How does a small protein grip a surface that is partly oily and partly charged? Hydrocarbon side chains gain by hiding from water, while charged ones give up water reluctantly unless they meet a partner. The helices of our target, Drosophila GEO12082p1, pose this problem by mixing leucines, valine and tyrosine with arginines, lysines and glutamates.

The target sequence is: MFRRTNADPVIRQFILRTAVLNYLGKSLREQYNEYCLLRTQHENIRLKTASDQELEDLPTLSELFEMQQLKTAATHRLLMREYQELLAYMMDKSDLWDSQEYFKAKSALGAAIHNLRVCAPTKPMD

The starting binder, a 64-residue design with three helices, is: DLMEEAEEAIYEYAGDKEDAIEAFKRVIEALKEEAEEEEDDSEKKALFELIEFFEKAIKKLKKQ

All structures and outcomes here come from a computational model and, however plausible, have not been checked by experiment. Every mutation is in the binder, and each candidate is compared with the baseline, the best design so far.

Would you expect E22→T with E34→S to loosen the binder's hold? No, the predicted hold is about the same, and the baseline stays. In helix 2, T22 keeps the glutamate's contact with target L16 but loses its salt bridge to target R12, while S34 gives up the bridge to target R77. Neither bridge seems essential when small polar residues take over.

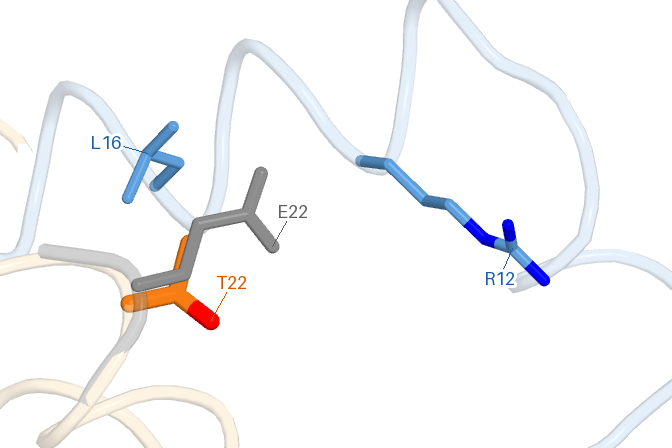
E22→T beside target R12 and L16, with the old side chain gray, the new one orange and the target's residues blue. The close-ups each come from a single predicted structure, whose polar contacts are dashed; the text goes by what most predictions agree on, which may be fewer bonds.

Is E49→F better, worse or a tie? Worse, the model says. In helix 3, E49 lies against target M67 and K71 and pairs with the lysine's charge. Phenylalanine finds no lasting partner, and although binder L50 trades target K71 for A74, the lost pairing probably goes unrepaid.

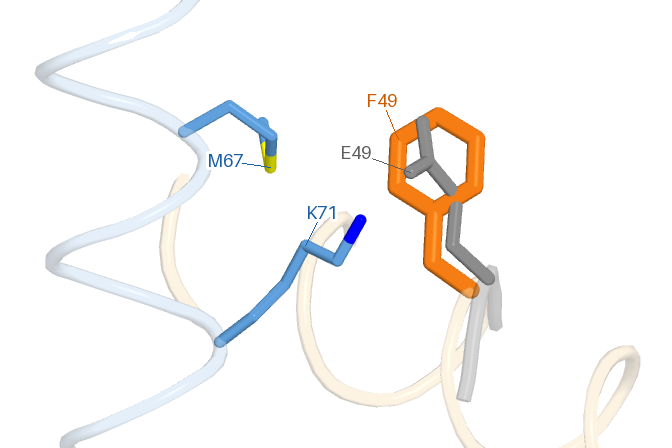
E49→F with target M67 and K71.

Does A30→S with E49→P make a tighter or a looser binder? Far looser, by prediction. Binder A30 had only grazed target L78 and R81, and E49 had paired with K71; now the model cannot place the binder reliably. Proline lacks the backbone hydrogen a helix needs, which makes it a suspect, but the mutations come together.

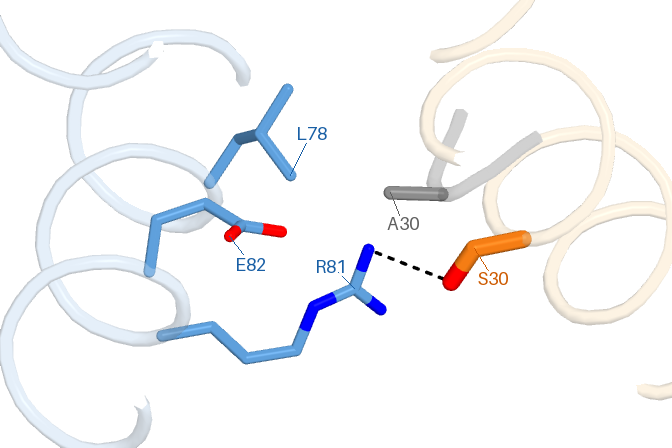
A30→S with target L78, R81 and E82.

Is the E34→I candidate a stronger binder? No, it is predicted to be weaker. Isoleucine rests against target R77 and L78, and binder E38 takes over the salt bridge to R77, while binder V27 loses target L24. The new contacts apparently do not make up for the change.

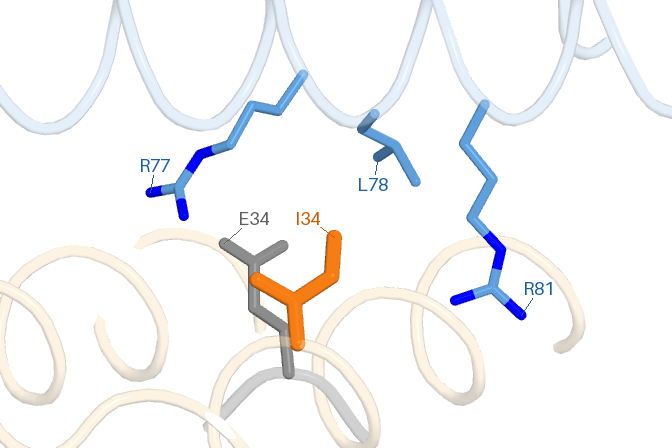
E34→I with target R77, L78 and R81.

Does the smaller E34→V reduce the hold? Yes, the modelled hold is reduced. The bridge to target R77 goes, and valine merely brushes R81. Since the candidate with serine here tied, the trouble may be a greasy group among arginines more than the missing bridge.

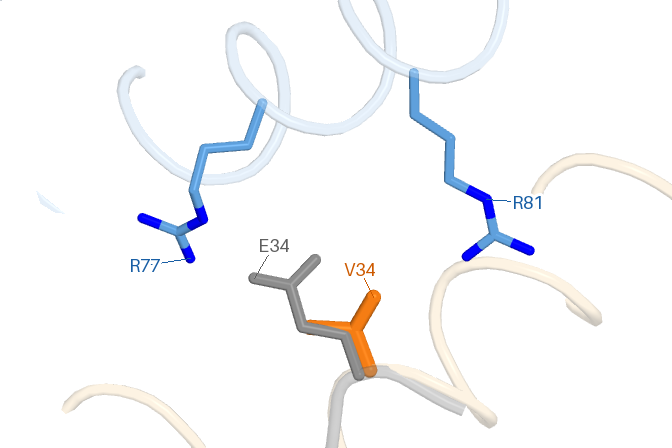
E34→V with target R77 and R81.

Should S42→K bind worse than the baseline? No, it should bind better, according to the model. In helix 3, serine hardly reaches target M67 and L70. The longer lysine lies along target E66 and forms a salt bridge with it, plausibly adding an anchor at the edge of the site. K42 joins the baseline.

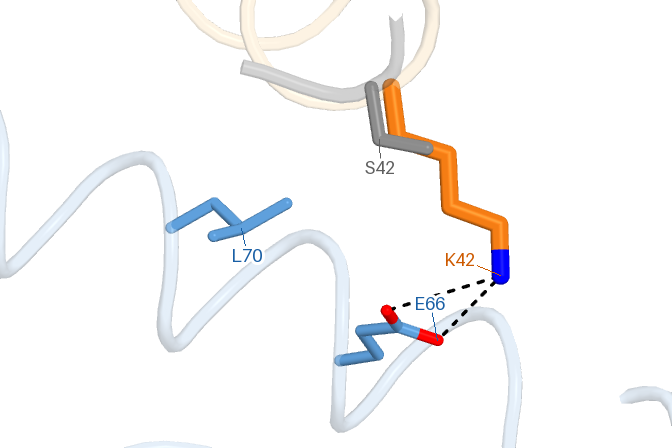
S42→K with target E66 and L70.

Would A6→S with E49→P loosen the hold? Yes, the prediction is a much looser one. In helix 1, S6 sits closer against target Y23 than alanine did. P49 touches target K71 but loses the salt bridge and the contact with M67. Proline is common to this setback and the earlier large one, which strengthens the suspicion without isolating it.

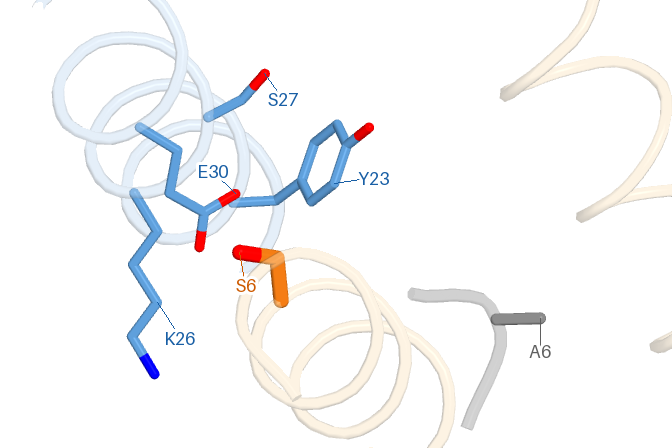
A6→S with target Y23, K26, S27 and E30, the old binder overlaid on the new pose.

How would you tag F53→L: better, worse or tie? It is computed to be worse. The helix 3 phenylalanine only skims target Y23, and leucine skims S27 and Q31 instead; binder E22 also loses its bridge to target R12. Such light contacts explain little, and the ring may matter for the binder's own core.

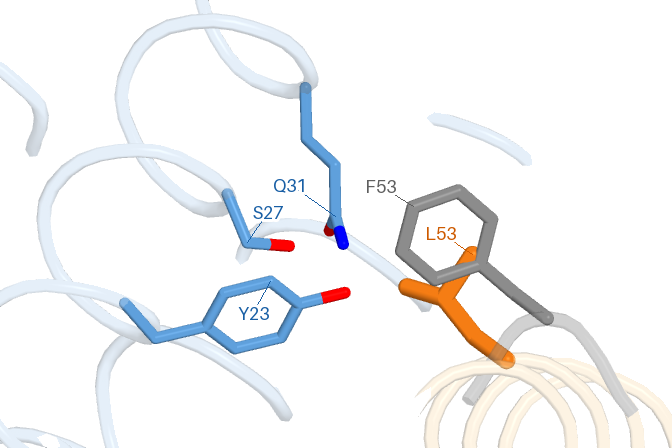
F53→L with target Y23, S27 and Q31.

Relative to the baseline, is E5→L tighter or looser? Neither; predicted affinity is about equal, so E5 stays. In the binder's opening loop, this glutamate sits near the like charge of target E30, whereas leucine leans on target K26. Removing the repulsion sounds helpful, but water may already screen it.

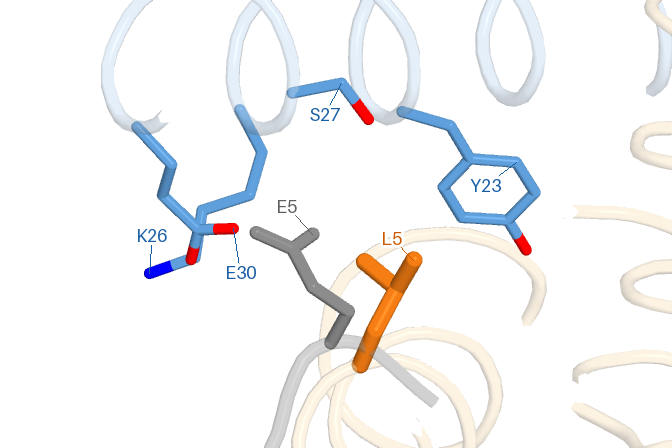
E5→L with target Y23, K26, S27 and E30.

Does E34→L give a stronger binder? No, a weaker one is predicted. Leucine gives up the bridge to target R77 and makes only glancing contact with R77 and R81. It suits helices better than isoleucine or valine, so their shared greasiness looks a likelier problem than their shape.

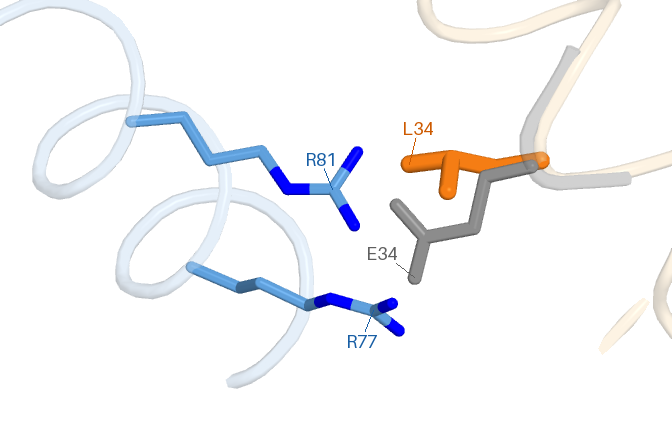
E34→L with target R77 and R81.

Does I10→M weaken the grip? No, the modelled grip becomes far firmer. Although I10 in helix 1 touched target A19 and Y23 in the starting design, it has no consistent contact in the present baseline. Methionine reaches both, and binder Y13 also settles against Y23. A longer, flexible side chain probably fits this nonpolar patch better, even though binder E22 loses its bridge to target R12. M10 is carried forward.

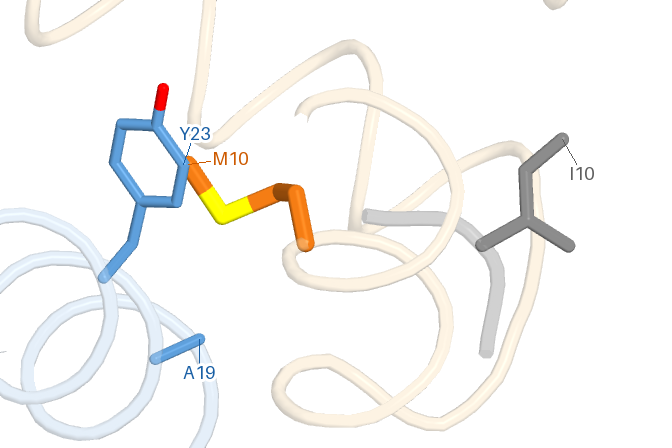
I10→M with target A19 and Y23, the old binder overlaid on the new pose.

Should we expect L31→F to bind worse? No, about the same in the model, and L31 stays. In helix 2, leucine contacts target L78, and the larger ring adds A74 and T75. Among other rearrangements, however, binder A6 and A9 lose target Y23 and M10 loses target A19, so gains and losses may cancel.

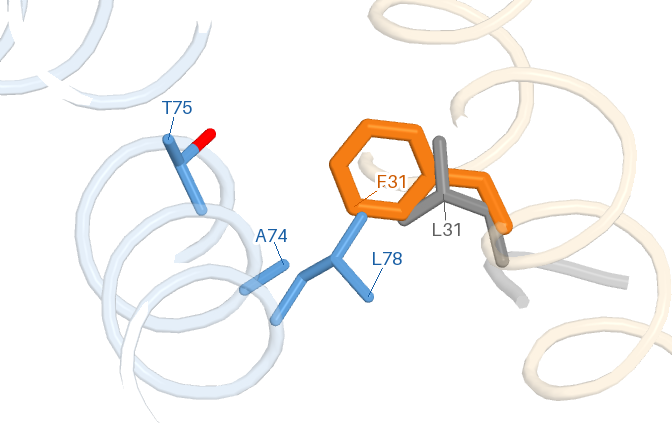
L31→F with target A74, T75 and L78.

Would you expect R26→L to loosen the hold? No, the computed hold is essentially unchanged, and arginine stays. Binder R26 in helix 2 bridges to target E82 and E85 but also sits near the positive R17. Leucine exchanges this mixture of attraction and repulsion for nonpolar contact with target V20, apparently an even trade.

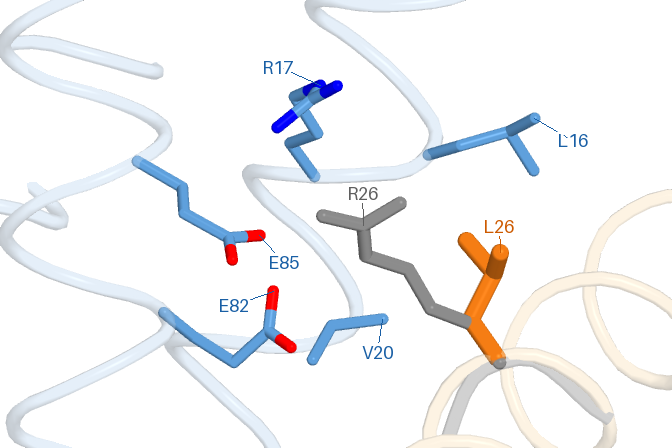
R26→L with target L16, R17, V20, E82 and E85.

Better, worse or tie for V27→R with E49→L? Far worse, the model predicts. In helix 2, R27 leaves the valine's contact with target L24, lying against V20 and bridging to E82. L49 touches target M67 and K71 but cannot pair with the lysine. The binder moves, and its A9 and Y13 lose contacts. A charge in an oily patch and a lost salt bridge could each contribute.

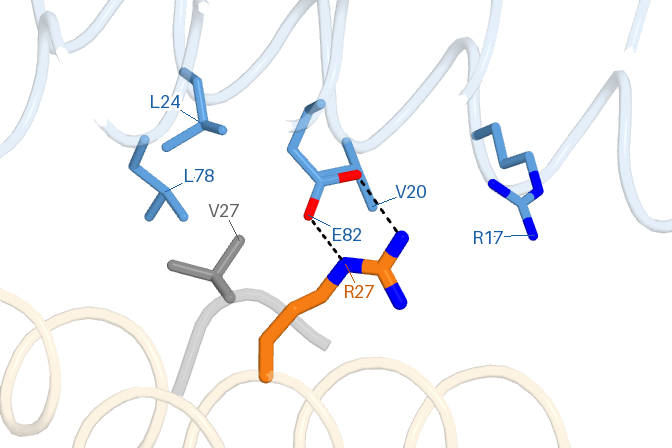
V27→R with target R17, V20, L24, L78 and E82.

Is A14→D with D19→E tighter or looser? Neither, by prediction, so the baseline stands. Binder A14 lightly touches target I15 and A19, while aspartate finds no regular partner. Binder E19 rests on target I15 in place of the bridge to R12. The binder settles differently, its helix 2 gaining contacts as helix 1 loses some, which may explain the balance.

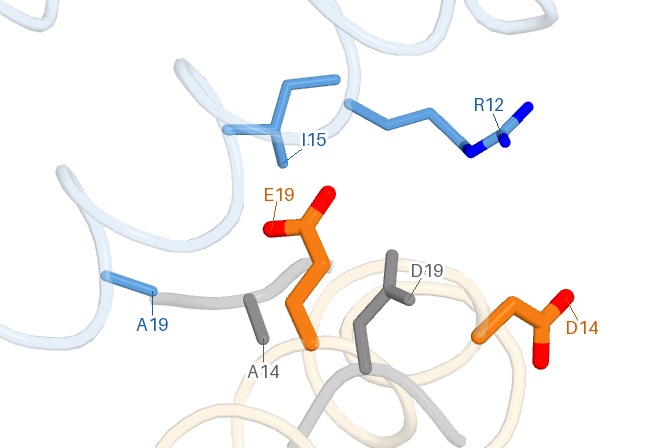
D19→E and A14→D with target R12, I15 and A19.

Is the candidate with V27→I and F54→N a stronger binder? Yes, it is predicted to be stronger. Valine contacts target L24, and the slightly larger isoleucine spans V20, Y23 and L24. In helix 3, asparagine replaces the phenylalanine's nonpolar contact with target Y23 by a hydrogen bond. Tyrosine offers a ring and a hydroxyl, so both changes make chemical sense, though neither can claim the gain alone. Both enter the baseline.

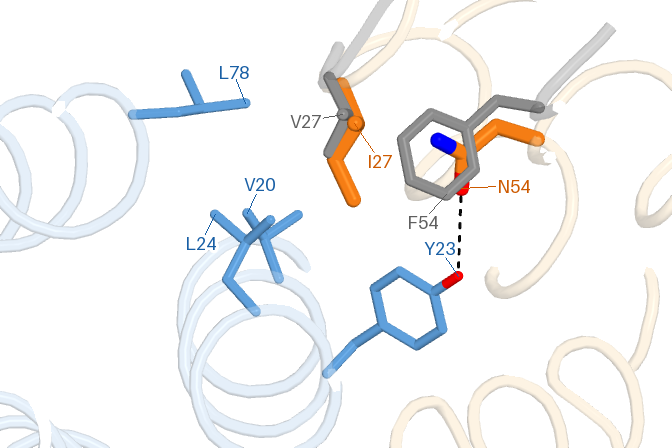
V27→I and F54→N with target V20, Y23, L24 and L78.

Does E22→F reduce the hold? No, the predicted hold is much the same, so it is not adopted. In this baseline binder E22 again bridges to target R12. Phenylalanine loses that bridge and keeps the contact with L16, but its extra bulk finds nothing new.

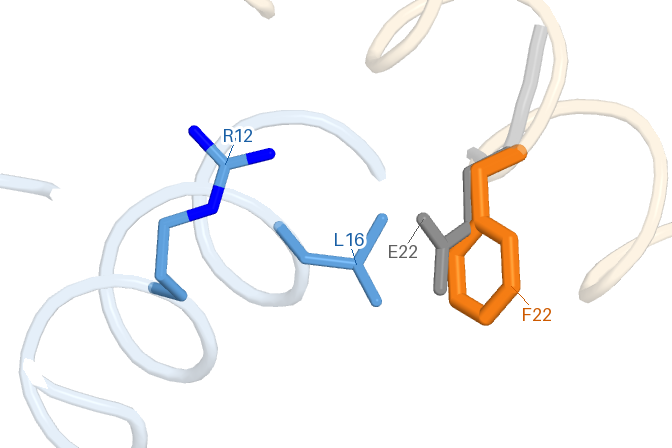
E22→F with target R12 and L16.

Should E22→A, then, bind worse? No, it too is expected to match the baseline, which stays. Alanine drops the bridge to target R12 and scarcely reaches L16, while binder R26 gains contact with target V20. With threonine, phenylalanine and alanine all tolerated, this position seems to contribute little.

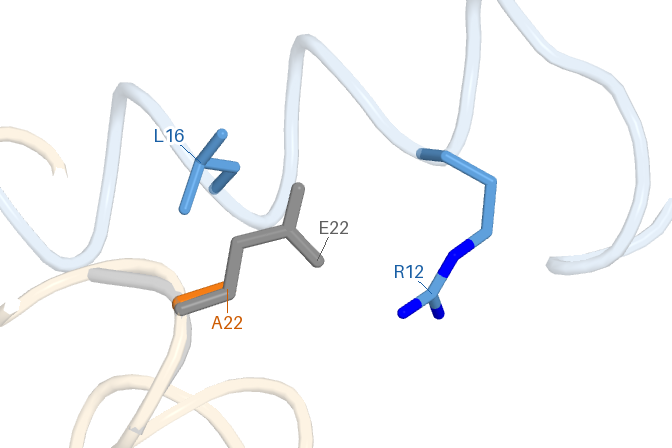
E22→A with target R12 and L16.

Would A14→G with E22→R loosen the hold? Yes, it loosens in the model. G14 loses the alanine's light contacts with target I15 and A19, R22 puts a positive charge beside target R12, and binder Y13 comes away from target Y23. Charge repulsion and glycine's tendency to fray a helix are both plausible causes, and we cannot separate them.

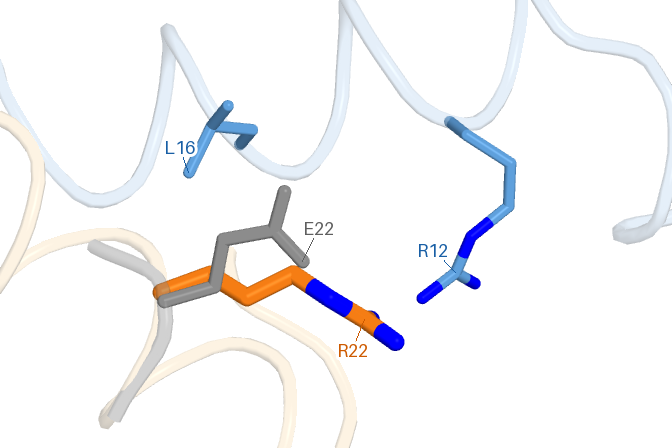
E22→R with target R12 and L16.

The best design carries I10→M, V27→I, S42→K and F54→N. It is predicted to bind far better than the start, with a confidently modelled interface.

Its sequence is: DLMEEAEEAMYEYAGDKEDAIEAFKRIIEALKEEAEEEEDDKEKKALFELIEFNEKAIKKLKKQ

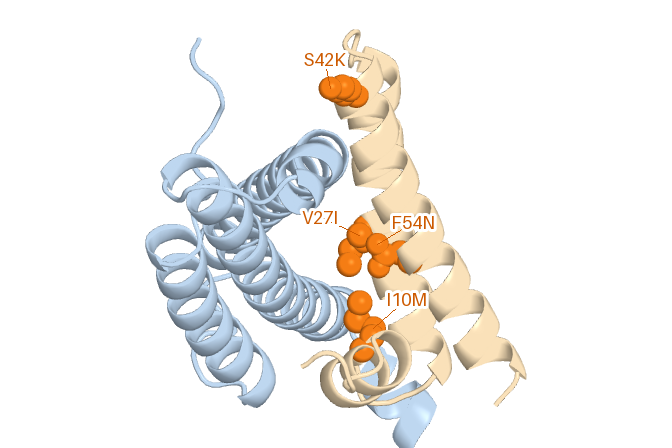
The final complex, with the target pale blue, the binder pale orange and side chains that differ from the start as orange spheres.

So what does this target want? The predictions favor close coverage of its Y23 and the neighboring A19, V20 and L24. On the binder, that means flexible methionine at 10, supported by A6, Y13 and F24, and isoleucine at 27 together with a hydrogen-bonding asparagine at 54. Nonpolar A30, L31 and A46 extend the interface over target L78 and L70. Around these, the model favors lysine at 42 facing target E66, glutamate at 49 facing K71, and a polar residue at 34 near R77. Binder positions 5, 22, 26 and 31 tolerate change without a predicted gain.

The predictions argue against greasy residues at binder position 34, replacing E49, and shrinking F53 to leucine. Proline at 49, arginine at 22 or 27 and glycine at 14 also look best avoided, though each appears only alongside another mutation.